Student: The target is an ABM domain-containing protein from Alphaproteobacteria, possibly just one domain of it. The binder is a nanobody, numbered sequentially along its chain.

Target: MYARIINITAQSETQLTMWQEMFKNIGSKNLTELGAIQITLTKISPNKAVLVNIYKDKNTAVKVFQNTKDKVSELSKLLKMEINEGEVVFSQNLLTQE

Starting nanobody: EVQLLESGGGLVQPGGSLRLSCAASGRILRTHRSAWFRQAPGKERELVSEIYLGDITRYADSVKGRFTISRDNSKNTLYLQMNSLKPEDTAVYYCNAFIQVNGVLEEYWGQGTLVTVSS

Predicted complex (target, then binder):
């Protein structure tokens, strides 16, 4: 599995909230169609969030980047986006077991 | 400011080889995708090769097996090794990259370097 991790810093709480709604309604569905197998968006503070997208492999993550890079570039000029990525070396989901 | 500067173009005979370089300057946090494009006279610019973070590479069918894209992250330099050159490879070659600087992901282009393959 391969992860892309995006640290988001908005100019205001209102801007972050607007982006989060757009992401939940549109962006998440697009990422799922392109091959994301897990998507987690976490609000850290009023103007900061972390998006974690998990893909089956590096090739899938590259395909997603190819299809989204121009939009990500535009959005990053409005909401700062620090983009990191790497191989997932451990993953366990215990929430659904009980 | 981030700037991309290509070098290594020139005149070469069919069957010859050239190595293009693209040096990136400025305060670069991370290069997510780098690419070589080319434009022949009277033609549309076309993708030649690309390399992504994590070293996934792709090539246009017309250059596959002859060209190799690589990079040296310690020098912020992208390379294109071009072997078995054909007259059809004659073009201006452009370096392109999506680079993250201070939370902004932007696309950058070099000015181009001319490659001429001729007898």
């Amino acid at each position: 599995m391969y992860a892309r991790i995006i640290n988001i810093t908005a100019q205001s709480e209102t801007q972050l909230t607007m982006w989060q709604e757009m992401f939940k309604n549109i962006g998440s569905k697009n990422l799922t169609e392109l091959g994301a197998i897990q998507i987690t968006l976490t609000k850290i503070s009023p103007n900061k969030a972390v998006l974690v997208n998990i893909y089956k492999d590096k090739n899938t993550a590259v395909k997603v980047f190819q299809n989204t890079k121009d939009k990500v570039s535009e959005l990053s000029k409005l909401l700062k986006m620090e983009i990191n990525e790497g191989e997932v070396v451990f993953s366990q989901n215990l929430l659904t077991q009980e | 400011e981030v700037q991309l500067l290509e070098s290594g173009g020139g005149l070469v005979q069919p069957g010859g080889s050239l190595r293009l370089s693209c040096a990136a300057s400025g305060r670069i946090l991370r290069t997510h995708r780098s690419a070589w494009f080319r434009q022949a006279p009277g033609k549309e610019r076309e993708l030649v090769s690309e390399i992504y973070l994590g070293d996934i590479t792709r090539y246009a069918d017309s250059v596959k097996g002859r060209f190799t894209i690589s990079r040296d992250n310690s020098k912020n330099t992208l390379y294109l090794q071009m072997n078995s050159l054909k007259p059809e490879d004659t073009a201006v070659y452009y370096c392109n990259a999506f680079i993250q600087v201070n939370g902004v992901l932007e696309e950058y282009w070099g000015q181009g370097t001319l490659v001429t393959v001729s007898s």

Where do they meet?

Tutor: Mainly along the target's helical stretch from K58 to K77 and its neighbouring strand, K80 to E85. All structures and binding outcomes here are computed predictions, with nothing measured experimentally.

Student: Our reference is the best design so far, initially the starting nanobody. Take the binder replacements R30->K and N102->D. R30, in CDR1, hydrogen-bonds to the target's N84 and I83 backbone; N102, in CDR3, grazes target K80. What is the predicted effect?

Tutor: Enhanced binding, so this mutant becomes the reference. K30 keeps those bonds, D102 grazes target K80 and E82, and binder G103 gains a backbone hydrogen bond to E82. A closer fit along the strand may help, though neither replacement is isolated.

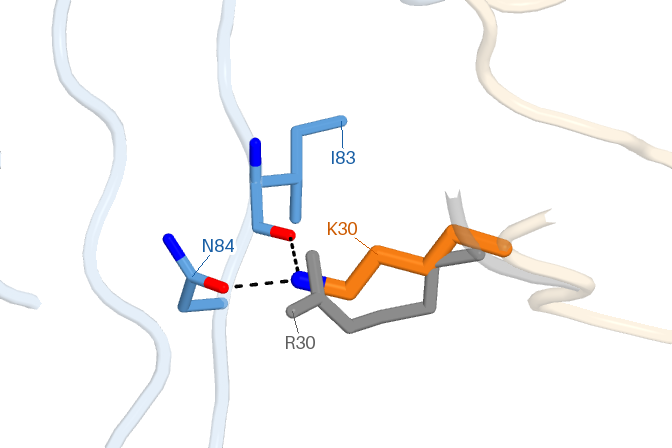
R30->K beside target I83 and N84, with the old side chain gray, the new one orange and target residues blue. Dashes in these pictures mark polar contacts in a single prediction; some don't hold up in repeat predictions, and the text doesn't count them.

Student: Would K30->A with G103->S bind better or worse? K30 bonds to target I83 and N84, while G103's backbone bonds to M81 and E82.

Tutor: Far worse, by prediction, with no reliable pose. Alanine cannot make lysine's side-chain bonds, and serine may crowd the backbone pairing.

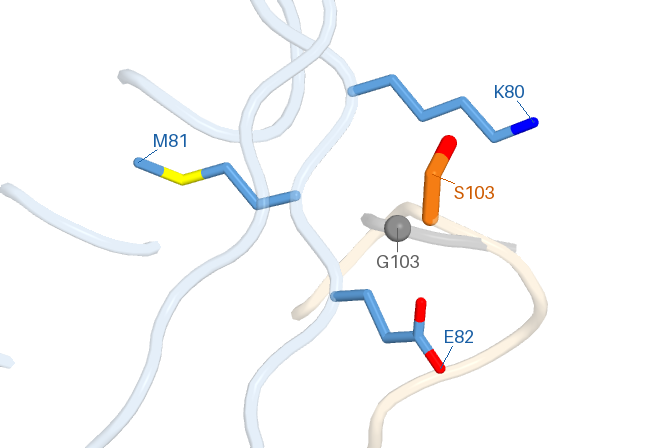
G103->S near target K80, M81 and E82.

Student: Consider L53->F with G103->A. L53, in CDR2, rests on target E85, and G103 pairs with the strand. True or false: binding stays about equal?

Tutor: False; predicted binding is much weaker, and the placement is uncertain. Even a methyl group may be too much at 103, although the larger ring at 53 could be responsible.

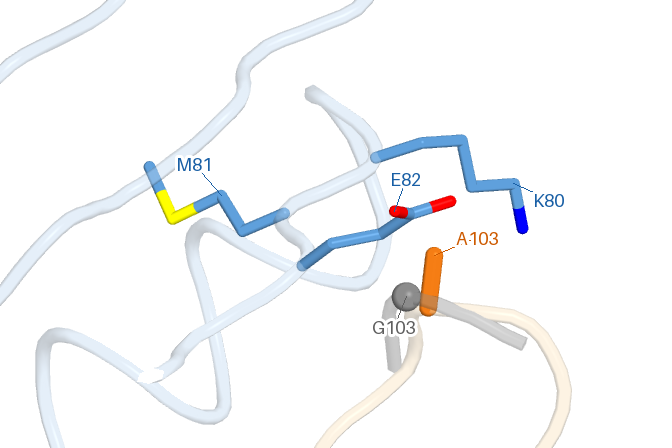
G103->A near target K80, M81 and E82.

Student: What follows from L53->Y and L105->F? L53 touches target E85. L105, in CDR3, packs against target F65, V72 and S73, and its backbone bonds to S73 and S76.

Tutor: Greatly reduced predicted binding. Yet Y53 still touches E85, and F105 keeps leucine's contacts while adding target K69. Binder R33 shifts from K69 to F65. The contacts don't explain the loss.

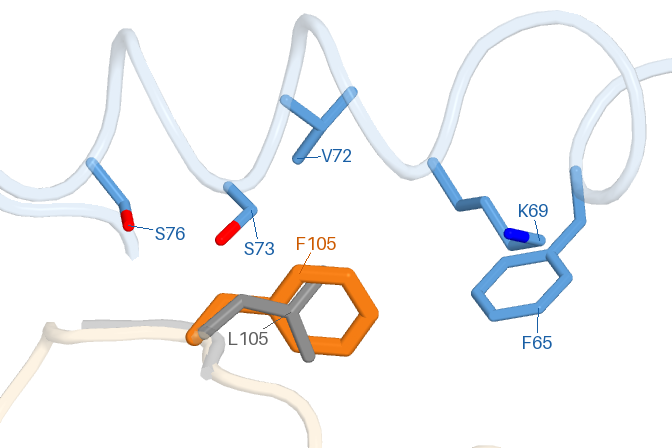
L105->F among target F65, K69, V72, S73 and S76.

Student: At those same positions, against target E85 and the helix, are L53->R and L105->S better or worse?

Tutor: Much worse than the reference in the prediction, with no dependable pose. Arginine might seem suited to acidic E85, but any benefit could be outweighed by serine giving up leucine's hydrophobic packing.

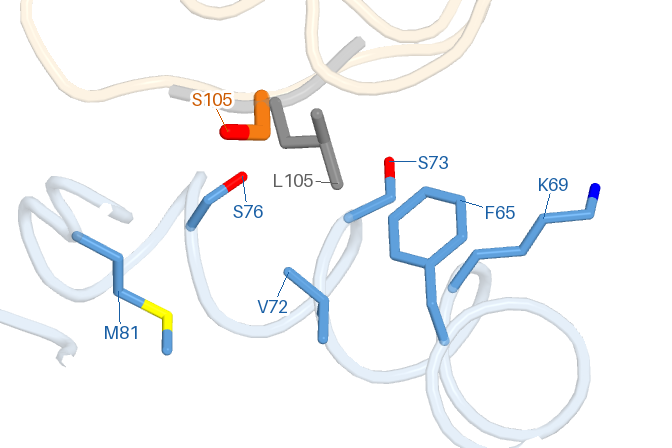
L105->S with target F65, K69, V72, S73, S76 and M81.

Student: Now G54->S, I56->V and L105->H. In CDR2, G54 grazes target K58, and I56 packs against K58 and V62; L105 lies on F65, V72 and S73. Is binding about equal?

Tutor: No, it is predicted to improve, and all these replacements carry forward. S54 packs against target Y2 and K58, with a backbone bond to K58, while V56 keeps isoleucine's contacts. H105 touches target V72, S76 and I83, retains the backbone bonds, and hydrogen-bonds to M81's backbone. Binder R33 also leaves the like-charged target K69. The added polar contacts may help, but the credit is shared.

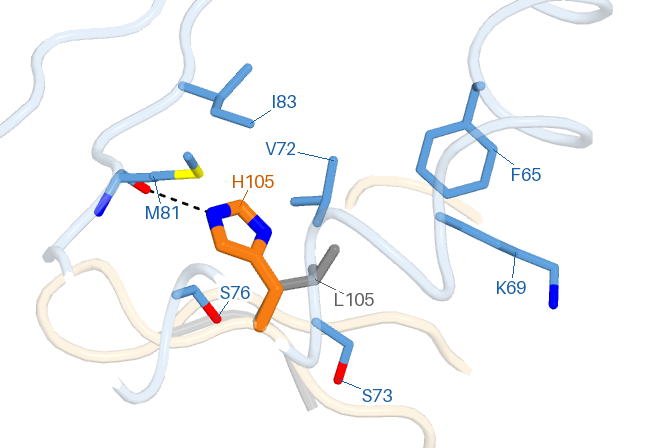
L105->H amid target F65, V72, S73, S76, M81 and I83.

Student: How about S54->D, Q100->E and H105->L? S54 meets target Y2 and K58, and H105 bridges helix and strand. Q100, in CDR3, packs on target E82 and bonds to I83's backbone.

Tutor: Predicted binding falls sharply, and no trustworthy pose emerges. Leucine at 105 was accommodated earlier, so suspicion leans toward the new acids or the combination.

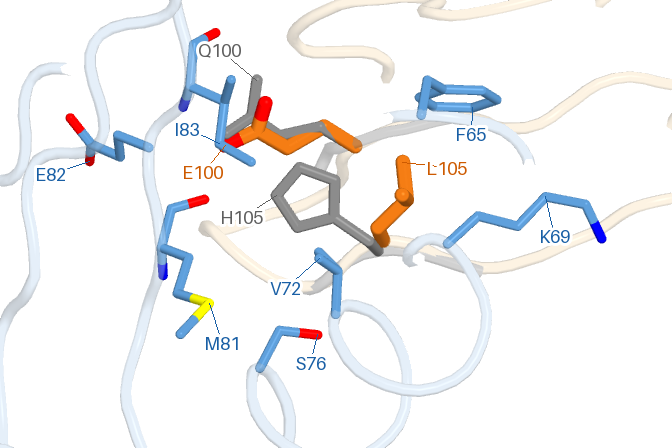
H105->L and Q100->E, overlaid on the earlier pose, near target F65, V72, M81, E82 and I83.

Student: Is H105->L with E106->T better or worse? H105 bonds to target M81's backbone, and E106 packs against target K77.

Tutor: Neither; the prediction is about the same, so the reference stays. L105 loses the M81 bond but regains target F65, while T106 only brushes S73. Hydrophobic packing may offset the lost bond, and the K77 contact seems dispensable.

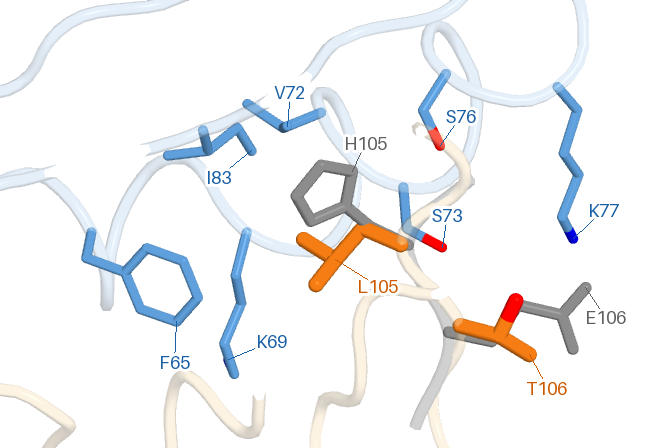
H105->L and E106->T near target F65, V72, S73, S76, K77 and I83.

Student: Take S54->P and R58->V. S54 contacts target Y2 and K58, while the binder's R58 now only skims target N59 and V62. True or false: about equal?

Tutor: False; modelled binding is far weaker. Neither new residue holds a steady contact, and binder L53 loses target E85. Proline restricts the backbone and lacks an amide hydrogen, so it may distort CDR2, though valine could contribute.

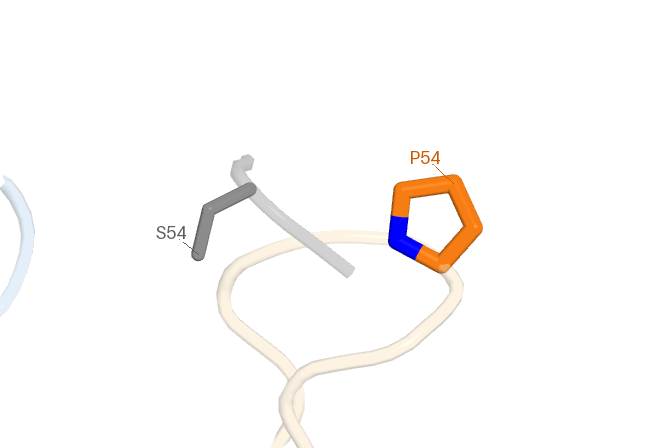
S54->P, with the old binder overlaid on the new pose and no target residue close enough to draw.

Student: What results from V56->K and G103->S? V56 packs against target K58 and V62; G103 pairs backbones with M81.

Tutor: A large predicted loss, without a reliable pose. Lysine would bring positive charge beside target K58, and serine again may obstruct the strand pairing.

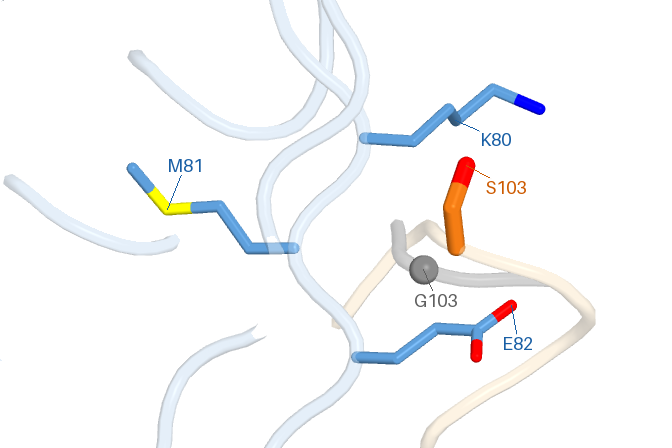
G103->S, overlaid on the earlier pose, beside target K80, M81 and E82.

Student: Would F98->M with D102->W do better or worse? F98, in CDR3, packs against target F65, K69 and S73; D102 hardly reaches K80.

Tutor: Far worse, according to the prediction, with the placement unresolved. Methionine gives up a flat ring against F65, and bulky tryptophan might disturb the loop next to binder G103.

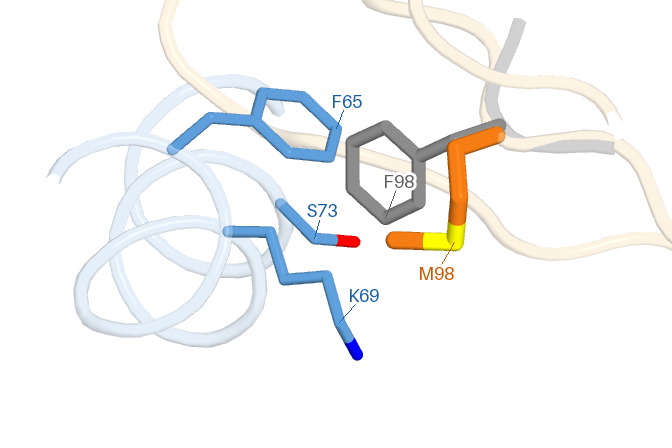
F98->M, overlaid on the earlier pose, near target F65, K69 and S73.

Student: Consider K30->R, S54->D and H105->F. K30 bonds to target I83 and N84, S54 to K58, and H105 to M81. Does binding stay about equal?

Tutor: No, it is predicted to be much weaker. R30 keeps only the N84 bond, D54 still packs but loses its K58 bond, and F105 spreads over target F65 and K69 but cannot bond to M81. Extra packing apparently fails to repay the lost hydrogen bonds.

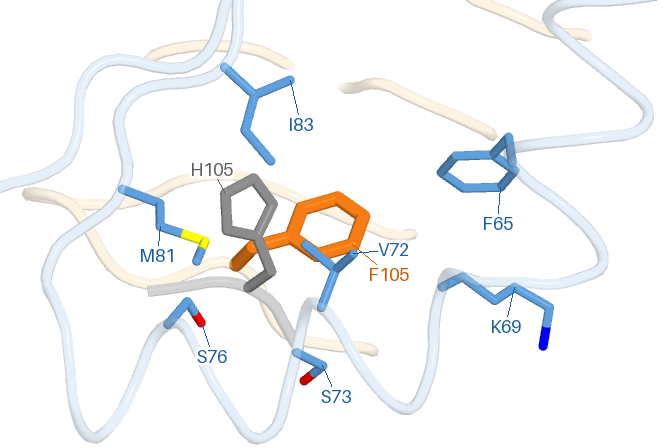
H105->F among target F65, K69, V72, S73, M81 and I83.

Student: What do S54->E and Q100->Y do? S54 sits against target Y2 and K58, and Q100 against E82 and I83's backbone.

Tutor: They greatly reduce predicted binding and leave the pose uncertain. Both side chains grow, so crowding at either site is plausible.

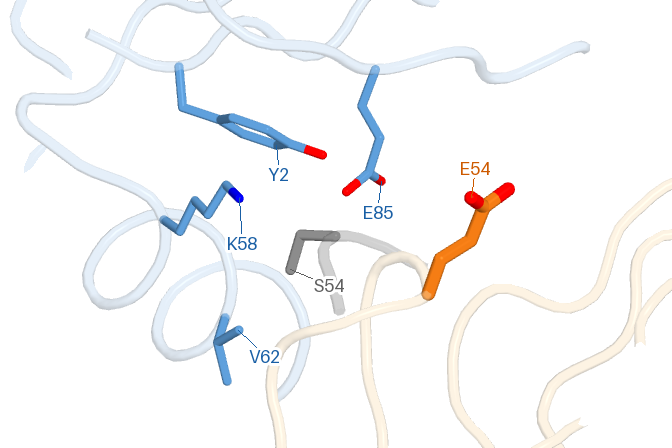
S54->E, overlaid on the earlier pose, near target Y2, K58, V62 and E85.

Student: Is R33->Q with Q100->E better or worse? R33, in CDR1, packs on target F65; Q100 touches E82 and bonds to I83's backbone.

Tutor: Predicted to be better, making this mutant the reference. Q33 keeps F65 and gains a hydrogen bond to target K69, while E100 preserves glutamine's contacts. A neutral amide probably suits that lysine better than arginine does, although the effects aren't separated. E100 is evidently tolerated here, so its earlier poor showing probably depended on the accompanying residues.

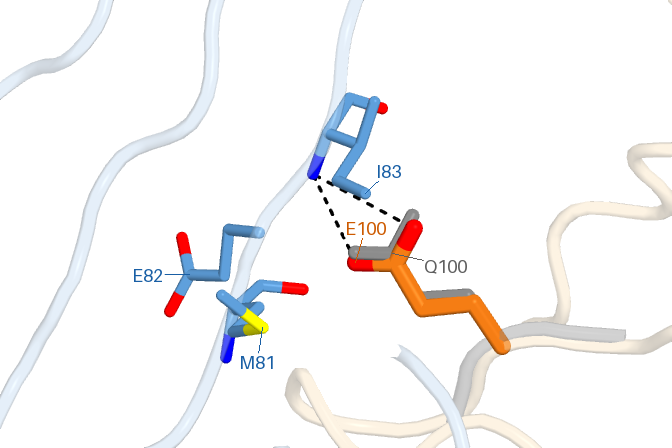
Q100->E beside target M81, E82 and I83.

Student: Take Y52->L, R58->Y and E100->W. Y52, in CDR2, packs against target V62, F65 and Q66 and bonds to Q66. Binder R58 skims the helix, and E100 holds the strand. True or false: about equal?

Tutor: False; computed binding is far weaker, with no settled pose. Leucine lacks tyrosine's ring and hydroxyl, and tryptophan may not fit at 100. The effect of binder Y58 is unclear.

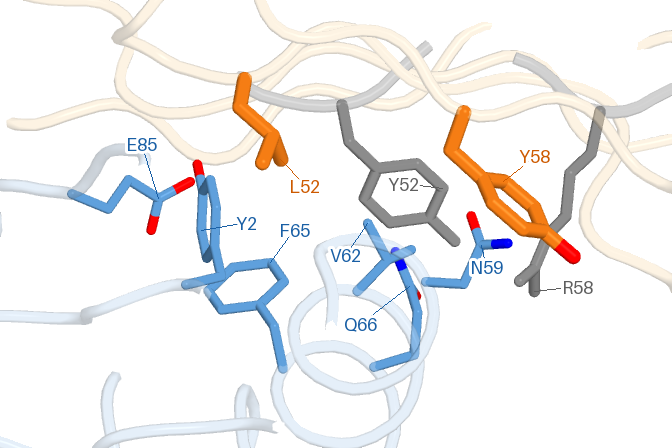
Y52->L and R58->Y near target N59, V62, F65 and Q66.

Student: What is the consequence of L53->F and S54->K? L53 touches target E85, and S54 touches Y2 and K58.

Tutor: Sharply reduced predicted binding, and no credible pose. The added bulk may crowd CDR2, and lysine could repel target K58.

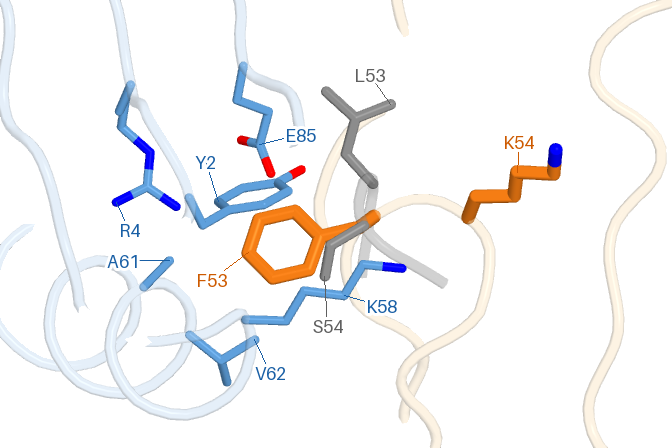
L53->F and S54->K, overlaid on the earlier pose, near target Y2, R4, K58, V62 and E85.

Student: Better or worse with V56->Y, F98->L and E100->K? V56 meets target K58 and V62, F98 meets F65 and K69, and E100 bonds to I83's backbone.

Tutor: Much worse in the prediction, with no reliable placement. Tyrosine may be too large, leucine loses aromatic packing, and lysine cannot accept a hydrogen bond as glutamate or glutamine can. Any of these could matter.

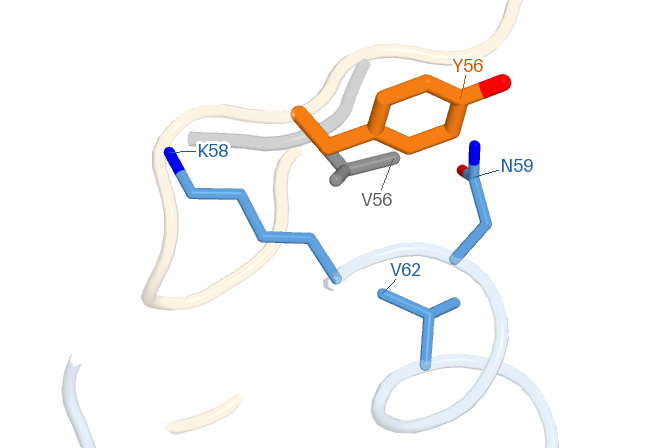
V56->Y, overlaid on the earlier pose, beside target K58, N59 and V62.

Student: Consider K30->S, E100->F and G103->N. K30 bonds to target I83 and N84, E100 to I83, and G103 to M81. Is binding about equal?

Tutor: No, predicted binding is far worse, and the pose is undetermined. Serine is short, phenylalanine has no polar group, and asparagine adds bulk, so the hold on the strand probably weakens.

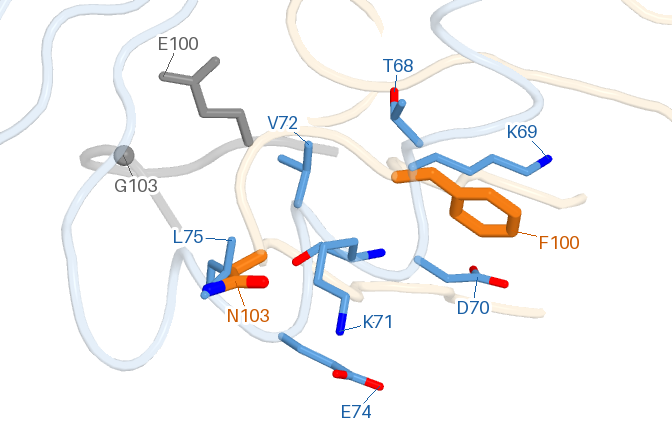
E100->F and G103->N, overlaid on the earlier pose, with target residues including K69, D70, V72 and L75.

Student: Which design comes out best overall?

Tutor: The one carrying R30->K, R33->Q, G54->S, I56->V, Q100->E, N102->D and L105->H. It is predicted to bind far better than the start, with a confidently modelled interface.

Final nanobody: EVQLLESGGGLVQPGGSLRLSCAASGRILKTHQSAWFRQAPGKERELVSEIYLSDVTRYADSVKGRFTISRDNSKNTLYLQMNSLKPEDTAVYYCNAFIEVDGVHEEYWGQGTLVTVSS

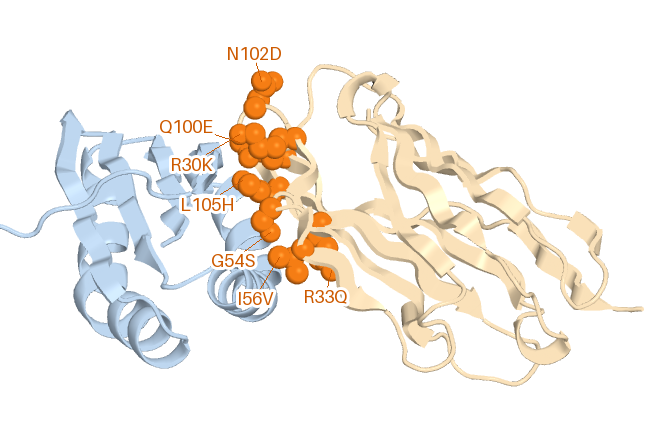
The final complex, with the target pale blue, the binder pale orange and side chains that differ from the start as orange spheres.

Student: So what does this target want from a binder?

Tutor: Along the target's M81 to N84 strand, the predictions favor hydrogen bonding, much of it to backbone: binder lysine at 30, glutamate or glutamine at 100, and glycine at 103.

Around target F65, they favor keeping binder H32, Y52 and F98 for ring packing, with neutral Q33 bonding to target K69, and binder E50 and Y52 to Q66. Histidine or leucine suits binder position 105, near target V72. Toward target K58, V62 and E85, they favor modest side chains, namely binder L53, S54 and V56.

They disfavor mutants with any side chain at 103, aromatics or lysine at 100, phenylalanine or serine at 105, larger residues at 53 or 56, and charge or proline at 54. Every mutant changes several positions at once, so these preferences remain inferences from combinations.